Q: The target is a bacterial DUF402 domain-containing protein: MATPDRITEIKTSLAKPGHTQSFACDVALRSEECIVVYYRMTRDYNLHGIPLQAGNLTVGYFWFDRPYNLYHWIERDGTTSAWYFNIGDVTSFDGSTLEWHDLAVDILATPSGRIDILDEDELPADLDPALRSRIMQARDVVLGALAELTSDADITSAHLLETVPASPPVA

The starting minibinder is: MSEYRRVVERRKLFGGYSVLKIPVPELGIKLAGVTTEDDPDRYRVFLFKNGRFTPKASNISLEEIEKLYERVVKEYERRRR

Structure prediction before any mutation:
């Protein structure tokens, strides 16, 4: 009997010091460069004006050496609702627990061509200038590569969803 | 034979995956194939249109992708009329 492959994702935030979020995720792919996880939504959610329904899938891409990750939001019929990039760093991964630090700035993109840069105003006014510069450089990297990143995610997510178990358990 | 200039983009991804992309912007579609290091000559192929992916084939060769491409292009040219 196969054991489900799962990890715990732990998120800390520059914008909310001391606040920690934890998510149980199924693993779609383990590699040297990236861990890819997925989660089936159990309730409706509104993502900056984009309605997301229970039953939709989130595919999370956590590159160990990139200052960003990606949530790929996919409807049951294979339609992308959004590509959502968080500027942030993976701070540790021991094979079972993935820790990452959210650096506040996000980029939201949709198939209709919407591109929003979110939450830059949540950066502390007294933020270390070197860190602020690093965040803005990471943002610019994502914006400059957006077409390639979203296209690669589309293909990778489509492939992984054909290869993972049909339905992860819902709580 | 397709009239469109065929741009084939090929790149290695993480996890040993390689992707092959054949965009057809004139028709608003893209064909894309994924292969692995363990089976680099066998592709799983998807069609992308309007943000939605549709599986088109699995375990097919590059030559078979070329044939699939021509069928898909002809189908979408017919729809455009």
């Amino acid at each position: 009997m196969a054991t489900p492959d799962r990890i715990t994702e732990i998120k800390t935030s520059l914008a909310k010091p001391g606040h920690t979020q934890s998510f149980a995720c199924d693993v779609a792919l383990r590699s040297e460069e990236c861990i890819v996880v997925y989660y089936r939504m159990t309730r409706d959610y509104n993502l900056h004006g984009i309605p997301l329904q229970a039953g939709n899938l989130t595919v999370g891409y956590f590159w160990f050496d990139r200052p960003y990750n990606l949530y790929h939001w996919i409807e049951r019929d294979g339609t992308t609702s959004a590509w959502y990039f968080n500027i942030g760093d993976v701070t540790s991964f021991d094979g079972s627990t993935l820790e990452w630090h959210d650096l506040a700035v996000d980029i939201l993109a949709t198939p209709s061509g919407r591109i929003d840069i979110l939450d830059e105003d949540e950066l502390p006014a007294d933020l270390d200038p070197a860190l602020r510069s690093r965040i803005m450089q990471a943002r610019d990297v994502v914006l400059g590569a957006l077409a390639e990143l979203t296209s690669d995610a589309d293909i990778t997510s489509a492939h992984l969803l054909e290869t993972v178990p049909a339905s992860p358990p819902v709580a | 034979m397709s009239e469109y200039r065929r741009v084939v983009e090929r790149r290695k991804l993480f996890g040993g995956y390689s992707v092959l992309k054949i965009p057809v912007p004139e028709l608003g579609i893209k064909l894309a194939g994924v292969t692995t290091e363990d089976d680099p000559d066998r592709y799983r192929v998807f069609l992308f249109k309007n943000g939605r992916f549709t599986p088109k084939a699995s375990n097919i060769s590059l030559e078979e992708i070329e044939k699939l491409y021509e069928r898909v292009v002809k189908e979408y040219e017919r729809r455009r009329r």

All structures and binding outcomes here are computed, not measured.

The first round is R11M/K21H. The binder's R11 forms salt bridges with the target's E148 and D152, while K21 pairs with D152, hydrogen-bonds to S151 and rests against I155. What happens?

A: The pair comes out far behind in the prediction, with no reliable placement on the target. Removing both positive charges from an acidic patch is a likely cause, though neither change is tested alone.

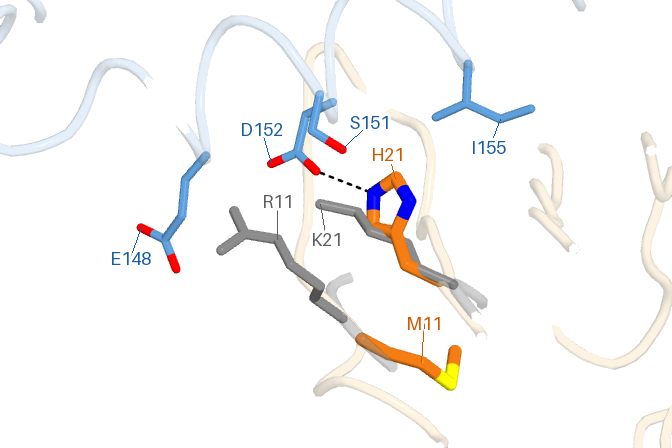
R11M/K21H beside target E148, S151, D152 and I155, with old side chains gray, new ones orange and target residues blue. Only one of the repeated predictions is pictured each time, with dashes for its possible hydrogen bonds; the text follows the consensus of the predictions, so the two can differ.

Q: What about K30Q? The lysine, on the binder's third strand, hydrogen-bonds to target S151.

A: It is computed to be unfavorable. Glutamine only grazes S151 and I155, and binder R52 loses its contacts with the target's D77–T79 loop. A long, positive side chain probably suits this position better.

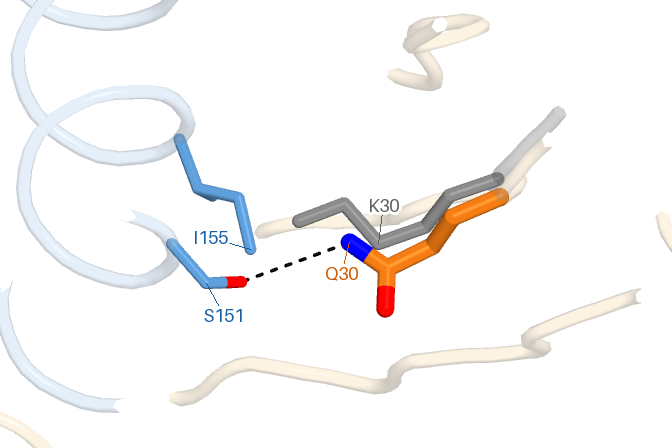
K30Q with target S151 and I155.

Q: K30R/F46Y changes that lysine again, along with binder F46, which lies against A158, H159 and E162 on a target helix. How does it fare?

A: This one comes out ahead in the prediction and becomes the baseline. R30 forms a salt bridge with target D154, and Y46 keeps the ring contacts while adding a hydrogen bond to H159. Binder R44 trades its hydrogen bond to H159 for a salt bridge with E162, and F53 loses a backbone bond to target G78. Either new side chain could account for the gain.

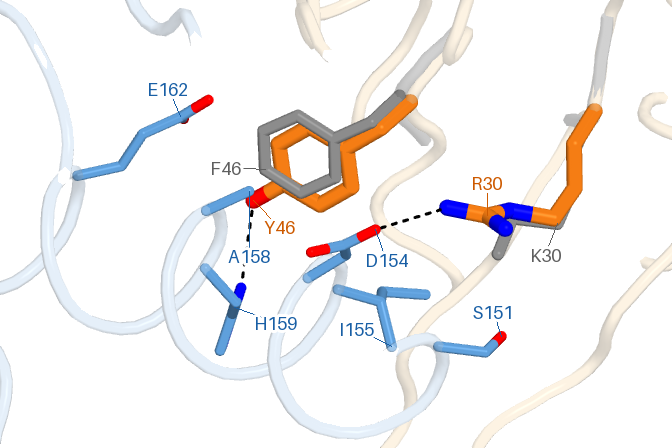
K30R/F46Y with target S151, D154, I155, A158, H159 and E162.

Q: Next is R44A/L68V. Besides pairing with target E162, R44 touches H159. L68, in the binder's helix, has no lasting target contact.

A: The pair is computed to be favorable, and both changes are kept. A44 hardly reaches H159, and V68 stays off the target. Binder R30 gains a hydrogen bond to S151, F48 reaches A158 and F53 recovers its bond to G78, although G15 loses one to E33. The R44 salt bridge seems dispensable, and its neighbors may settle better without it, but V68 could also contribute.

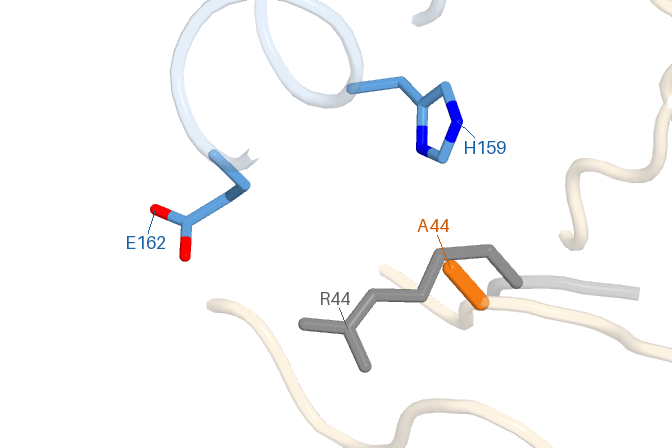
R44A with target H159 and E162.

Q: And F14E/Y17L? Binder F14 sits in a largely hydrophobic patch of target L29, E33, C34, Y61, W63 and T156. Y17 touches L29, H159 and L160.

A: The prediction is about level, so the baseline stays. E14 keeps only C34 and W63, hydrogen-bonding to the latter, while L17 lies against T156 and H159. New bonds may make up for lost packing, or the changes may offset each other.

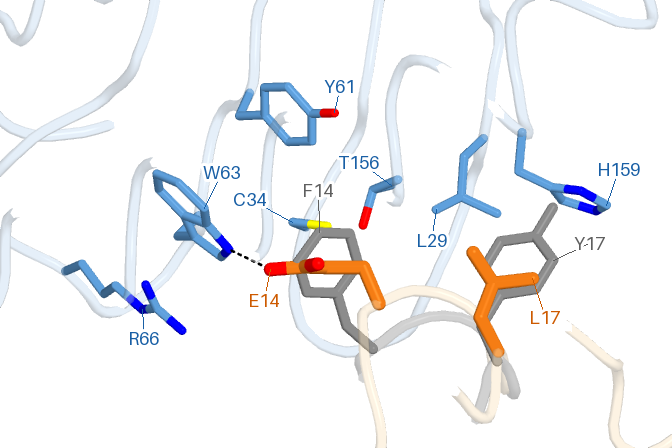
F14E/Y17L with target L29, C34, Y61, W63, R66, T156 and H159.

Q: V34A shortens a third-strand binder residue that rests on target H159. What is the result?

A: Alanine comes out behind in the prediction. It touches both I155 and H159, so the contacts alone do not explain this. Valine's branched side chain may fill the space better, and it generally favors a strand more than alanine does.

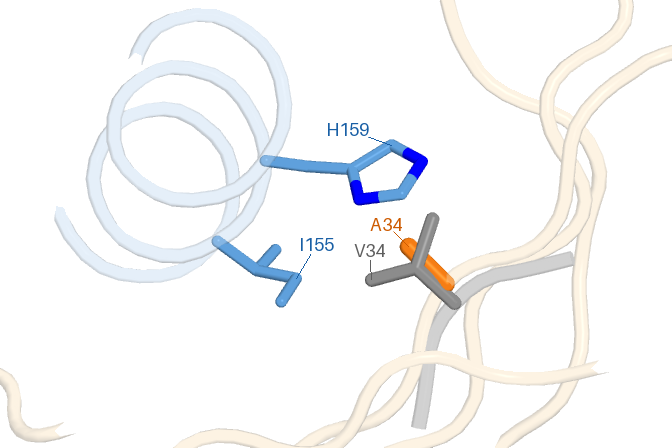
V34A with target I155 and H159.

Q: Then comes R11Q/F53W. Binder R11 bridges to target E148 and D152. F53 bonds to G78 through its backbone and contacts G78, A158 and E162.

A: Together they are computed to be strongly unfavorable. Q11 makes no lasting contact, and W53 lies on D154, I155 and A158 without the backbone bond. Binder F14 also slides from L29, E33 and C34 toward L149, D152 and A153. The lost charge, the larger ring or both may push the binder out of position.

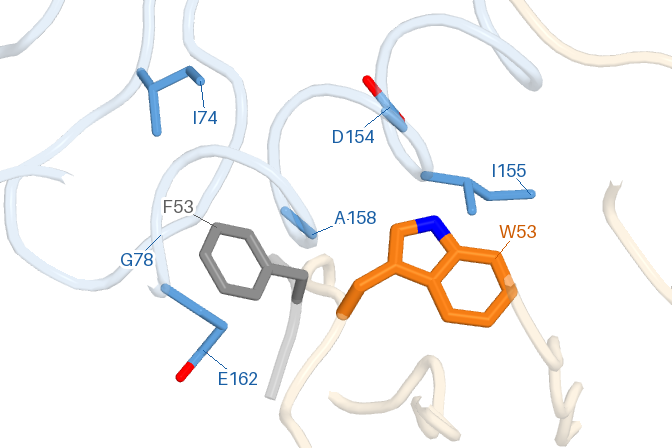
F53W with target I74, G78, D154, I155, A158 and E162.

Q: What does E77A do? This glutamate is in the binder's helix and makes no persistent contact with the target.

A: The prediction hardly moves, and the change is not kept. Alanine stays clear of the target too, as expected for a position outside the interface.

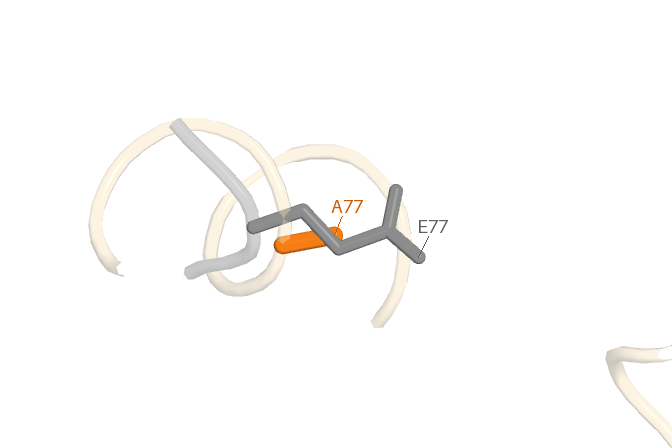
E77A, with no target residue near enough to be drawn.

Q: In K21R/Y46K, binder K21 starts against target S151, D152 and I155. Y46 covers A158, H159 and E162 and hydrogen-bonds to H159. Where does this land?

A: Far behind in the prediction, with no dependable binding arrangement. Lysine at 46 could in principle pair with E162, but it lacks the ring's flat packing surface. Arginine at 21 keeps the charge yet may fit differently, so either could be responsible.

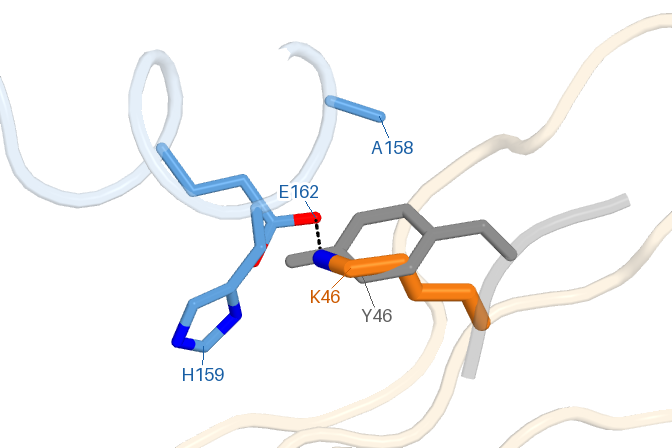
Y46K with target A158, H159 and E162.

Q: How about R11L/P55W? Binder R11 pairs with target E148 and D152, and P55, on the fifth strand, touches E162.

A: The combination is computed to be very unfavorable, and the model cannot place it confidently. Leucine cannot form salt bridges, and tryptophan puts a bulky ring where a compact proline sat. Both are plausible causes.

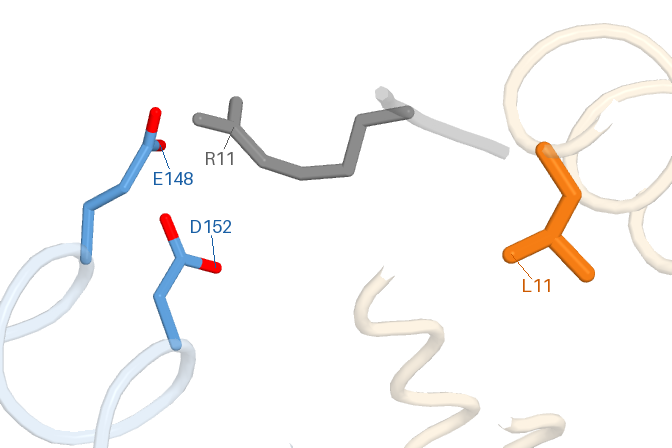
R11L, laid onto the earlier design's pose, with target E148 and D152.

Q: R52E reverses a charge on the binder's fifth strand, where the arginine lies along target D77, G78 and T79. What follows?

A: By itself, this change comes out far behind in the prediction. E52 touches only T79, and neighboring F53 loses its backbone bond to G78, though binder G15 regains its bond to E33. Glutamate is shorter and is probably repelled by D77, loosening the strand's hold on this loop.

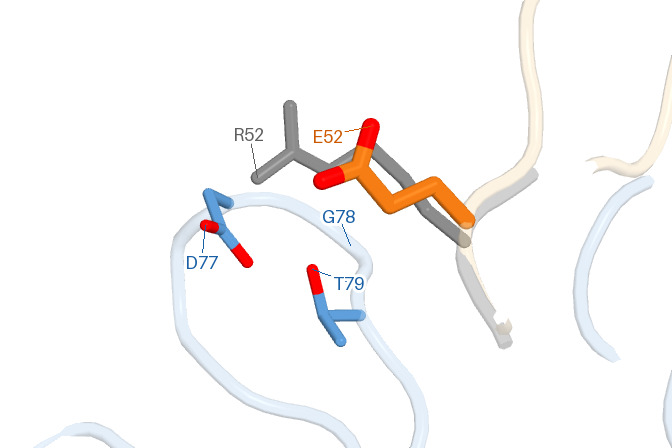
R52E with target D77, G78 and T79.

Q: K21F/R52Y puts rings at two binder positions. K21 contacts target S151, D152 and I155, and R52 runs along D77 to T79. What is predicted?

A: The round is computed to be heavily unfavorable. F21 retains only I155, and Y52 only T79. Binder F14 again drifts from L29, E33 and C34 toward L149 and D152. Neutral rings probably cannot replace positive charges beside these aspartates, although the two losses are not separated.

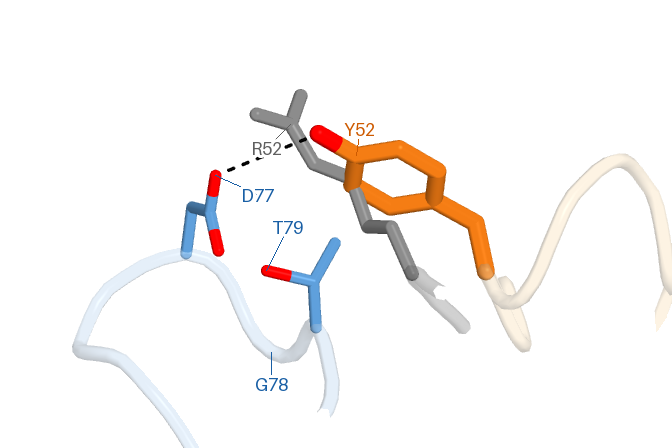
R52Y with target D77, G78 and T79.

Q: And A32V/V34N? On the binder's third strand, A32 meets target I155 and V34 meets H159.

A: The prediction puts this pair far behind and finds no convincing pose. Valine may crowd I155, while asparagine brings a polar group into a packed spot and is less suited to a strand. Their shares of the loss are unknown.

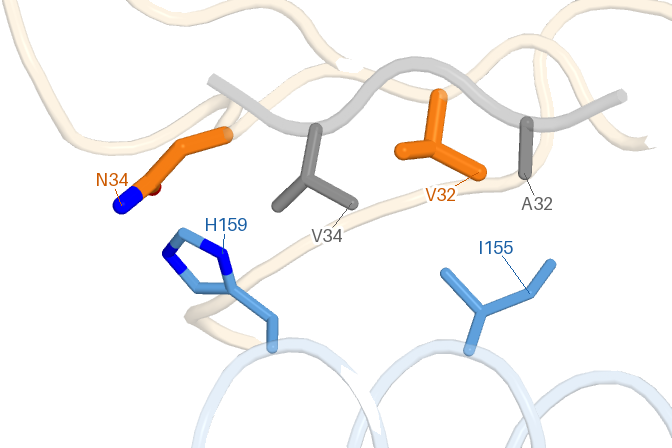
A32V/V34N, laid onto the earlier design's pose, with target I155 and H159.

Q: Next is F14V/R30K. Binder F14 touches target L29, E33, C34, Y61, W63 and T156, and R30 bonds to S151 and D154.

A: That is computed to be unfavorable. V14 no longer reaches W63 or T156, and K30 keeps the S151 hydrogen bond but loses the D154 salt bridge. Binder Y17 also loses L29. Reduced reach at either position could explain it.

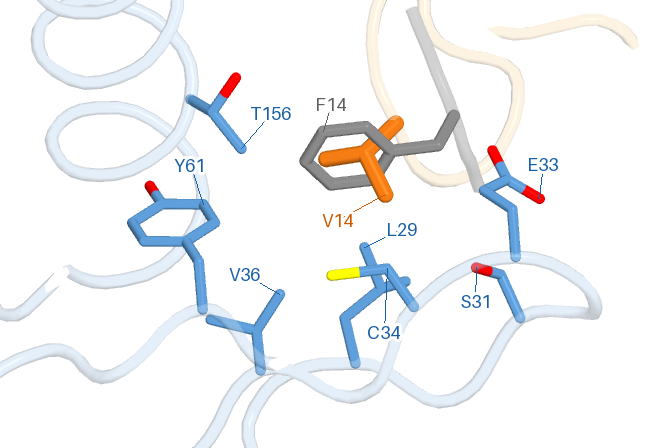
F14V with target L29, S31, E33, C34, V36, Y61 and T156.

Q: What of Y46F/F53M? Binder Y46 lies on target A158, H159 and E162, hydrogen-bonding to H159. F53 contacts G78, A158 and E162 and makes the backbone bond to G78.

A: It comes out behind by a wide margin in the prediction, with no trustworthy pose. Phenylalanine gives up the hydroxyl, and methionine replaces a rigid ring with a flexible chain. The starting design docks with F46, so the missing hydroxyl may not be the whole explanation.

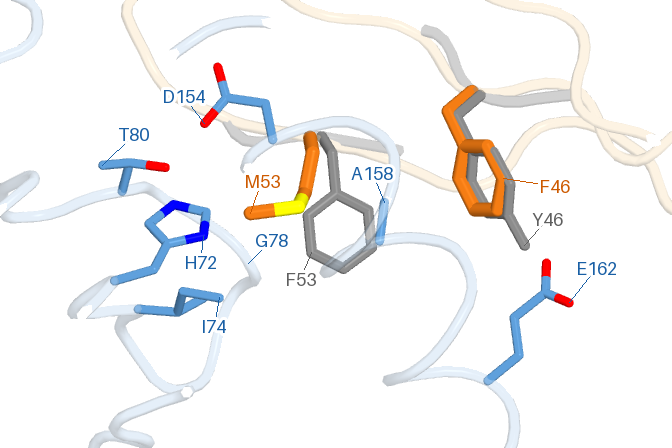
Y46F/F53M with target H72, I74, G78, T80, D154, A158 and E162.

Q: Y17L now appears alone. The tyrosine, on the binder's second strand, touches target L29, H159 and L160. How does it do?

A: Leucine is computed to be favorable and joins the baseline. It only brushes L29, T156 and H159, and binder F14 loses T156, so added contact is not the reason. A smaller side chain may simply fit more easily. The level result for F14E/Y17L now suggests that F14E cancelled this benefit.

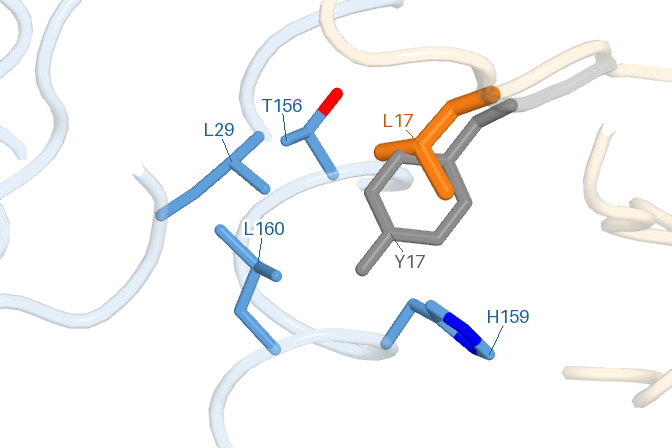
Y17L with target L29, T156, H159 and L160.

Q: What about S18R/F53A? Binder S18 has no stable target contact, while F53 rests on target G78 and A158 and bonds to the G78 backbone.

A: The pair is roughly even with the baseline in the prediction and is not kept. R18 stays off the target. A53 loses the ring's packing but preserves the backbone bond, and binder Y46 gains a hydrogen bond to E162. The ring may matter less than the backbone's position, unless R18 compensates indirectly.

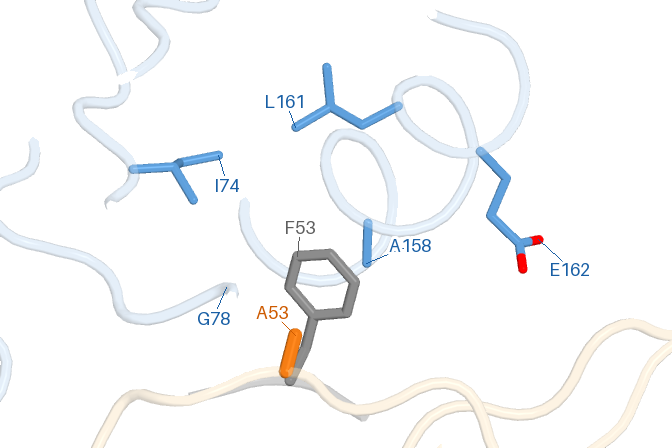
F53A with target I74, G78, A158, L161 and E162.

Q: Which design is best overall?

A: The one carrying Y17L/K30R/R44A/F46Y/L68V, which comes out far ahead of the start in the prediction and has a confidently modelled interface: MSEYRRVVERRKLFGGLSVLKIPVPELGIRLAGVTTEDDPDRYAVYLFKNGRFTPKASNISLEEIEKVYERVVKEYERRRR

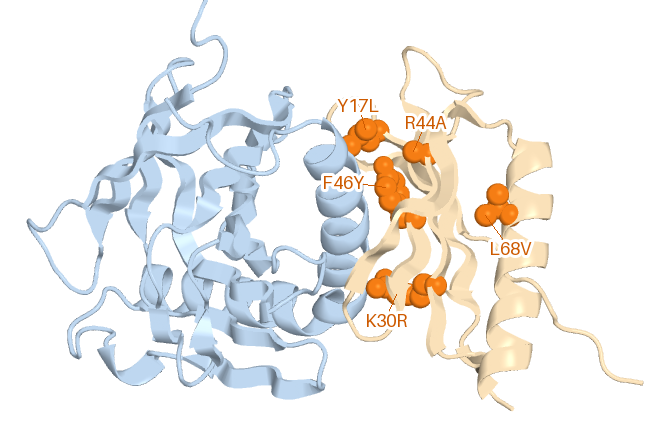
The whole final complex, with the target pale blue, the binder pale orange and side chains that differ from the start as orange spheres.

Q: So what does this target want from a binder?

A: The predictions favor positive side chains facing its acidic residues: binder R11 at E148 and D152, K21 at D152, R30 at D154, and R52 along the D77 loop. Single changes support this at 30 and 52, while the evidence at 11 and 21 comes only from pairs.

Against the target helix from I155 to E162, they favor compact A32 and V34 beside the rings of Y46 and F48, with Y46 hydrogen-bonding to H159. Binder F14 covers the patch around L29, C34 and Y61, and the backbones of G51 and F53 bond to target T80 and G78. Leucine is preferred to tyrosine at binder position 17, and alanine suffices at 44.

They disfavor glutamate at 52, glutamine at 30 and alanine at 34. With less certainty, they also argue against removing the charges at 11 and 21, losing the ring at 46, or adding bulk at 32, 53 and 55.